Q: A tyrosine stands out on this target, its broad ring lying against the binder's alanines and a leucine. What are the two proteins?

A: The target is a phasin domain-containing protein from Alteromonadaceae, possibly just one domain, and the design is a 73-residue minibinder. Every structure and outcome here is predicted, with nothing measured.

Q: Then these are the sequences.

Target: MLDQVNEQLKESMKPVTELATLNMSILQALAEKQNALFSTLLSGGVSFAETVSKQKDVTSLAEAQKAYLEGLQATVTESAKETYTLVSGAQTKAGEMIKGLSEDMTAKMSAAAKAK

Starting binder: MSEELSEETKKEIIKRAYEVDKEFMERIMERFLRRAREGGGDGPDPFALAALKLPFHTARKVYRFFIAALEKS

Computed backbone of the complex, before any changes:
Amino acid sequence: MLDQVNEQLKESMKPVTELATLNMSILQALAEKQNALFSTLLSGGVSFAETVSKQKDVTSLAEAQKAYLEGLQATVTESAKETYTLVSGAQTKAGEMIKGLSEDMTAKMSAAAKAK
Amino acid sequence: MSEELSEETKKEIIKRAYEVDKEFMERIMERFLRRAREGGGDGPDPFALAALKLPFHTARKVYRFFIAALEKS
């Protein structure tokens, strides 16, 4: 009895489970990208701070600042491109899954109505 | 070792760093959003547009952390 209900719930919720799995994998991929970004930005920031603390002239400081800003911009732009591509692809896939779930539920409600 | 970058030079660096923070976040992010809207279909997914802001928010937080650390040093 309980096993049969569990099996029916599992089958009825399979598209929802697949959507949840997709969302979790996207969140994991986003977290990995944010962690990589964070690590790169920390490394750049530490290098910048170390350079600033060691420099005594404005020219060397300006060069360090320029290098830091250029690295920051390149890193963030690459990460934004990767993030957009990741989420855009995932949203297309999620949209297909949501449409399938909606169609499946509509079909089940239609079938139930016809059975009456 | 002179930890004394002059206080005035240090303040100038901090001031420029905060200006970059404002311009970096707004200018670069807006350029990226603009390309995202123009490069695909008629309306990129709102979630994808929101998500691409995450790197800029993360960069701003890390950047401000280091600016604050320099300010205190």

Is binding impaired by F47N with L54S?

A: Yes, it is predicted to be impaired. Binder F47, in a loop, rests on target Q91, while L54 grazes target Q34. The polar replacements leave no reliable pose, and either could be responsible.

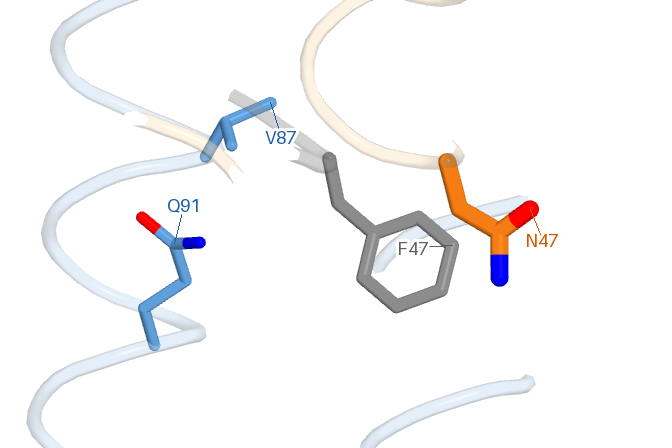
F47N near target V87 and Q91, with the old side chain gray, the new one orange and target residues blue. Here and below, any dashes link polar atoms that lie close in one sampled model; the text counts only contacts that most of the models share.

Q: Does P55D with T58S compromise binding relative to the starting design?

A: Yes, severely, by prediction. In the binder's second helix, P55 sits against target S79 and A80, while T58 hydrogen-bonds to target Q34 and touches L37. The mutant has no dependable placement, perhaps because it buries a charge and loses a methyl group.

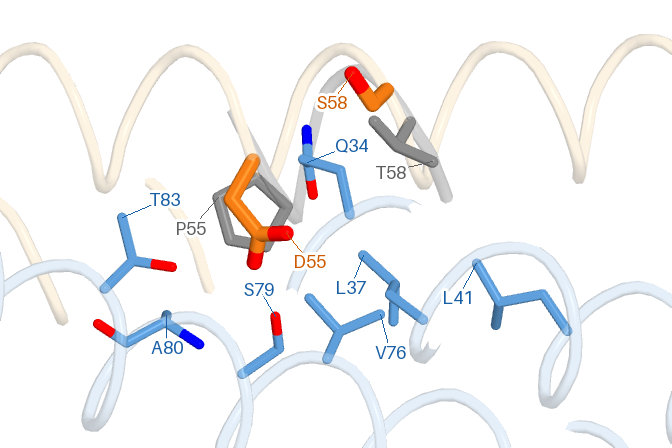
P55D and T58S laid onto the earlier pose, near target Q34, L37, S79 and A80.

Q: Should F47R with A59K be considered a gain-of-binding mutant?

A: No, it loses much of its predicted binding and has no convincing pose. Besides changing the loop, it replaces a small alanine nestled against target L41 and V76. A long, charged lysine probably suits that greasy spot poorly, though its effect is not isolated.

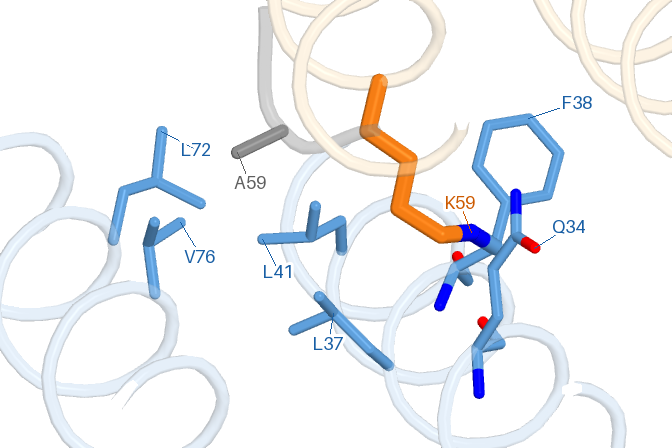
A59K near target L41 and V76.

Q: I28D with A48G: good idea or bad idea?

A: Good idea; predicted affinity rises, and both are kept. In the first helix, binder D28 hydrogen-bonds to target Q73, where isoleucine only packed. Binder G48 gives up alanine's packing on target Y84, V87 and S88, just brushing V87, while F47 moves from target Q91 to I26 and L27. Either the polar pairing or the rearranged loop could help.

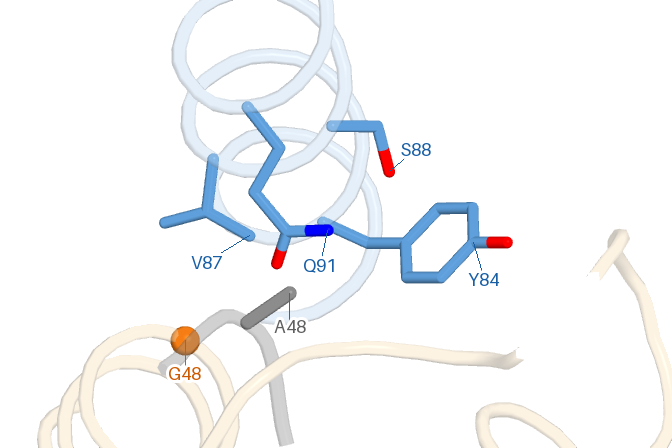
A48G near target Y84, V87 and S88.

Q: Is binding impaired by M25W with V62A?

A: Yes, badly in the model, and no clear pose emerges. Binder M25 touches target L72, and V62 fills a hydrophobic patch of target F38, L41 and L42. Tryptophan may crowd the first site, or alanine may underfill the second.

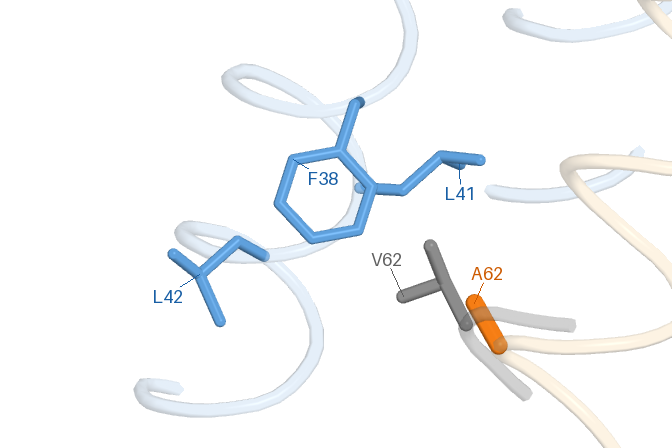
V62A near target F38, L41 and L42.

Q: Does E3M with D45N compromise binding relative to the best design so far?

A: No, it roughly matches it in the prediction, and neither is kept. Binder position 3 merely trades a glancing touch on target K56 for one on S53. Binder N45 retains the backbone hydrogen bond to target Q91 and adds a side-chain one, without evident benefit.

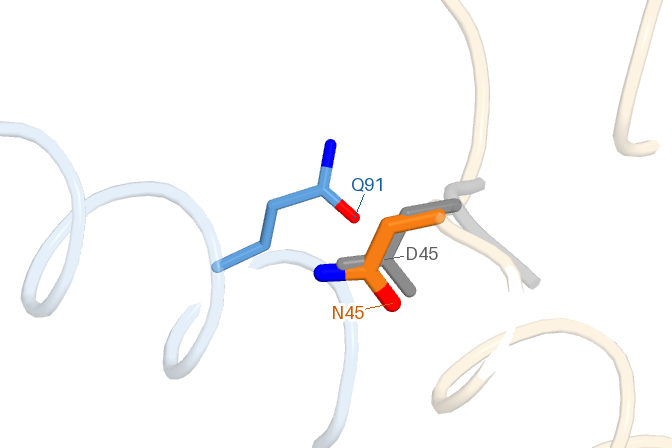
D45N near target Q91.

Q: Should F32I be considered a gain-of-binding mutant?

A: No, the predicted loss is large. The binder's F32 ring lies across target A80 and K81, and isoleucine yields no trustworthy pose. A shorter, branched side chain apparently cannot replace that flat surface.

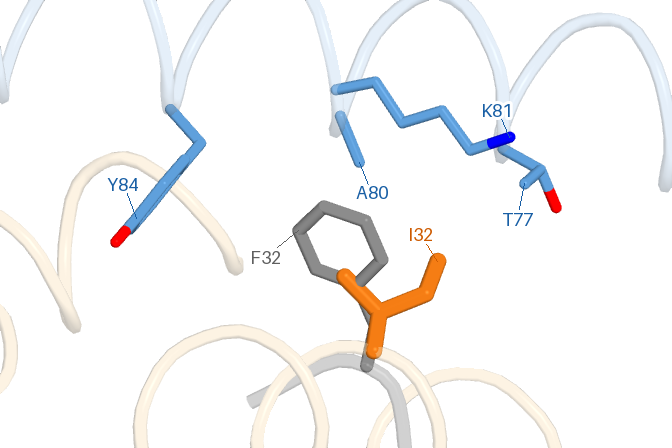
F32I near target A80 and K81.

Q: Is F66L a good idea or a bad one?

A: A good one; modelled affinity rises, and it is carried forward. Binder F66 covers target L42, G45 and V46, whereas leucine touches only L42. The smaller residue may let the first helix settle differently: binder K10 gains a hydrogen bond to the backbone of target S53, and I14 reaches target A49, although D28 loses its bond to target Q73.

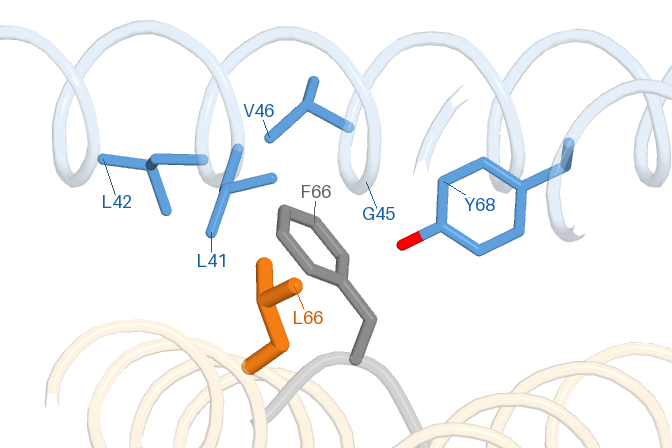
F66L near target L42, G45 and V46.

Q: Is binding impaired by K10I with F56M?

A: Yes, heavily, according to the prediction, which cannot place the binder with confidence. Isoleucine cannot make lysine's hydrogen bond to target S53, and methionine removes the binder's ring from target V76 and A80. Either loss could matter.

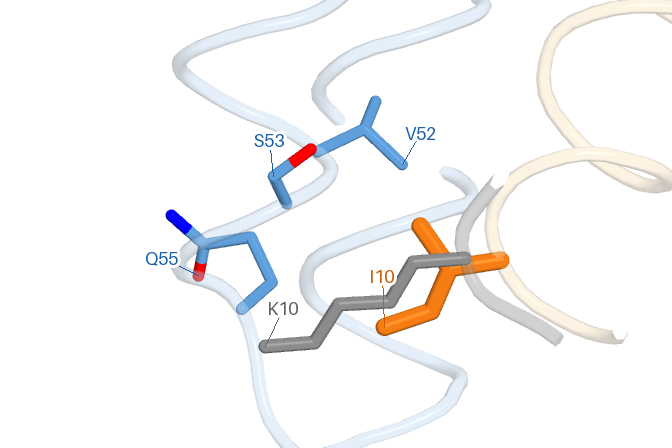
K10I near target V52 and S53.

Q: Does I14F compromise binding relative to the best design so far?

A: Yes, the computed drop is steep. Binder I14 fits against target A49 and V52, but phenylalanine meets target F48 instead, and binder Y18 loses its hydrogen bond to the backbone of target G45. The ring seems too bulky for this fit.

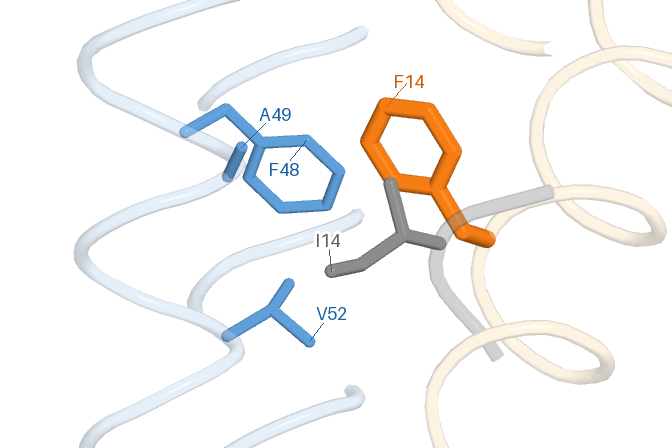
I14F near target F48, A49 and V52.

Q: Should D45N alone be considered a gain-of-binding mutant?

A: No, on this design it loses a great deal of predicted binding. Binder position 45 swaps a side-chain hydrogen bond to target Q91 for a backbone one. The pose shifts, and binder K10 and I14 lose contact with target S53 and A49. Since D45N was tolerated earlier alongside E3M, context seems to matter; the local contacts hardly explain such a drop.

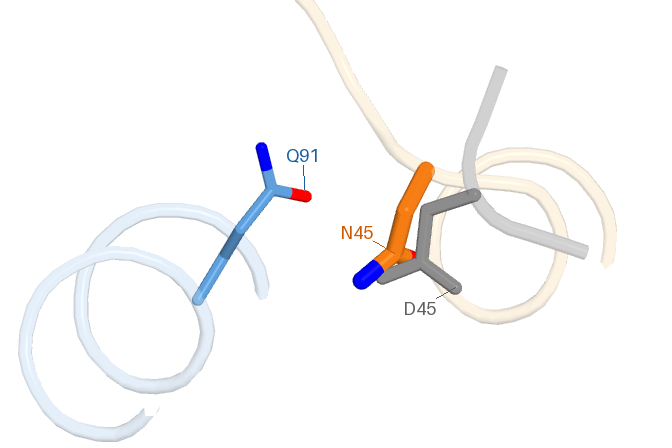
D45N beside target Q91.

Q: G40L with Y63L: good idea or bad idea?

A: Good idea; expected affinity rises, and both stay. Binder G40 has no steady contact, but leucine there reaches target Y84, V87, S88 and Q91, with a backbone hydrogen bond to Q91. Binder L63 keeps target L72 while giving up tyrosine's hydrogen bond and packing with target Y68. The pose shifts, bringing binder I13 onto target F48 and V52. The added hydrophobic cover plausibly helps, though neither substitution is tested alone.

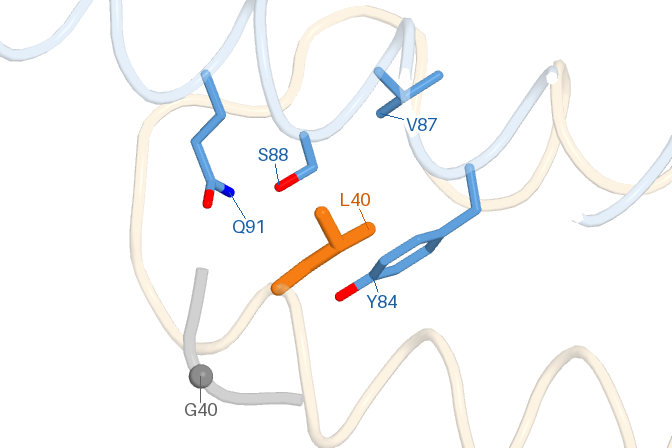
G40L near target Y84, V87, S88 and Q91, with the old binder laid onto the new pose.

Q: Is binding impaired by I14L with Y18F?

A: Not at all; it is predicted to be enhanced, and both are kept. In the shifted pose, neither old residue has steady contact. Now binder L14 meets target F48, A49 and V52, F18 lies against target F48 and Y68, and K10 regains its bond to target S53. Leucine's shape and the removal of a hydroxyl may both suit this nonpolar patch.

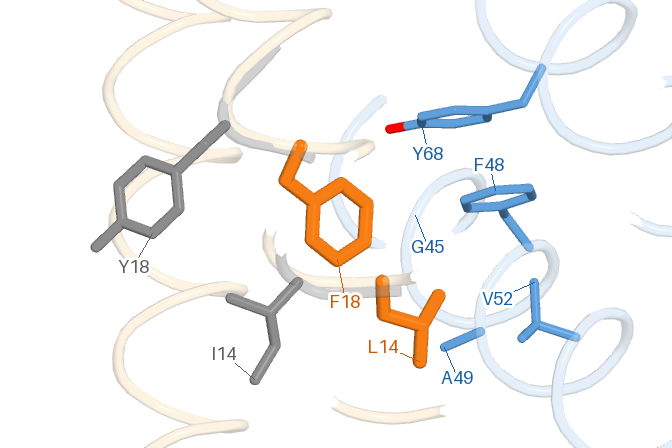
I14L and Y18F near target F48, A49, V52 and Y68, with the old binder laid onto the new pose.

Q: Does F24V with F47A compromise binding relative to the best design so far?

A: No, the prediction is about level, and neither is adopted. Binder V24 still touches target L69 and adds Q73, while A47 leaves target I26 and L27 and only skims V87 and Q91. Neither ring appears essential here.

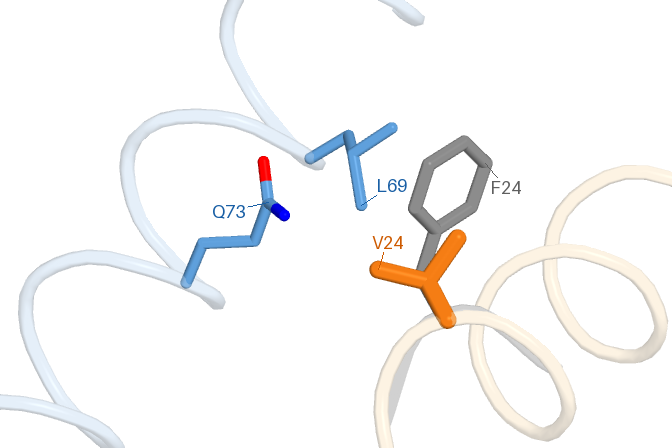
F24V near target L69 and Q73.

Q: Should D21A with K61G be considered a gain-of-binding mutant?

A: No, modelled binding is essentially neutral, so the design stays unchanged. Binder A21 loses aspartate's hydrogen bond to target Q65 and barely reaches L69 and L72. Binder position 61 has no steady contact either way. That bond seems dispensable, or new packing by binder F18 and F24 offsets it.

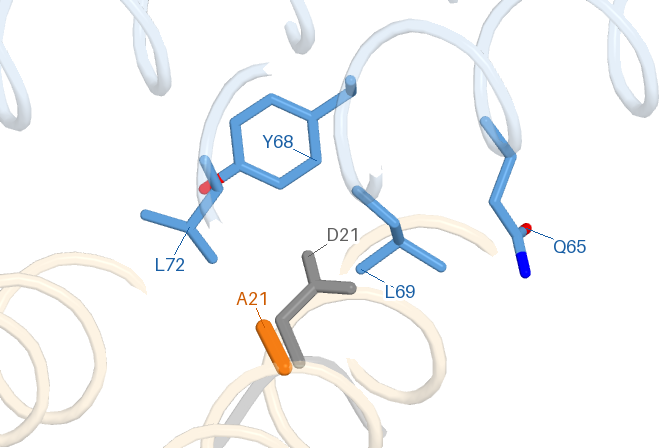
D21A near target Q65, Y68, L69 and L72.

Q: Is P55G a good idea or a bad one?

A: A bad one; predicted binding drops sharply, with no reliable pose. Glycine removes the ring that the binder sets against target S79 and A80 and loosens the backbone. Together with the earlier P55D mutant, this suggests a need for proline's compact, rigid shape.

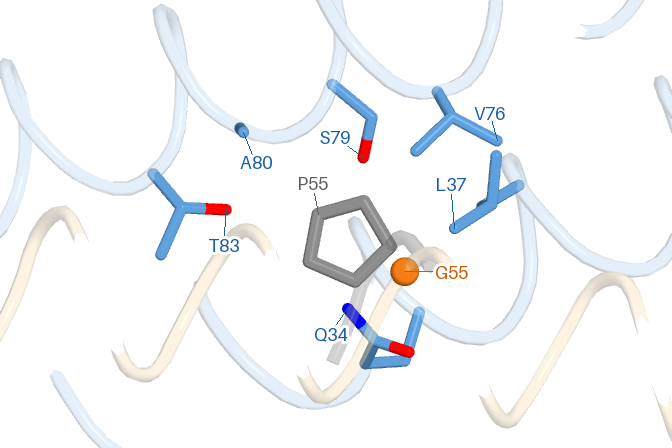
P55G near target S79 and A80.

Q: Which design comes out best overall?

A: The one carrying I14L, Y18F, I28D, G40L, A48G, Y63L and F66L. It is predicted to bind far better than the start, with a confidently modelled interface.

Final binder: MSEELSEETKKEILKRAFEVDKEFMERDMERFLRRAREGLGDGPDPFGLAALKLPFHTARKVLRFLIAALEKS

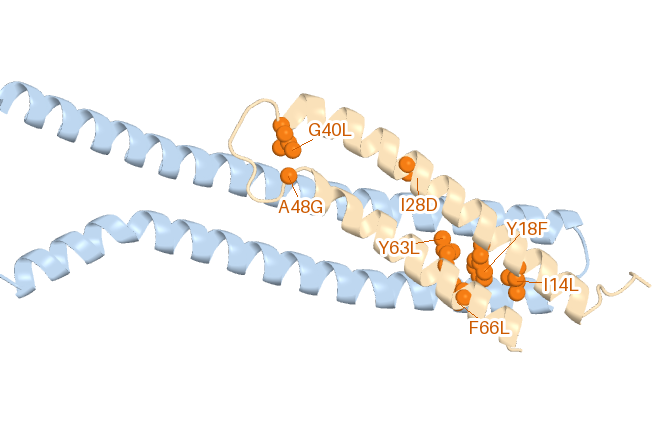
The final complex, with the target pale blue, the binder pale orange and side chains that differ from the start as orange spheres.

Q: What does this target want from a binder?

A: The predictions favor well-fitted hydrophobic side chains along its helices. The clearest cases are binder F32 and P55 around target A80, and leucine over phenylalanine at binder position 66, by target L42. Evidence from paired substitutions also supports binder L14 and F18 around target F48, L40 on target Y84, F56 on target V76, and V62 on target F38, L41 and L42.

Hydrogen bonds from binder K10, D28 and T58 to target S53, Q73 and Q34 accompany this packing, though none is tested alone. Binder positions 21, 24, 47 and 61 tolerate smaller residues in the pairs tried. The predictions argue against replacing F32 or P55, putting a ring at position 14, or assuming D45N is harmless, and more tentatively against charges at positions 55 and 59.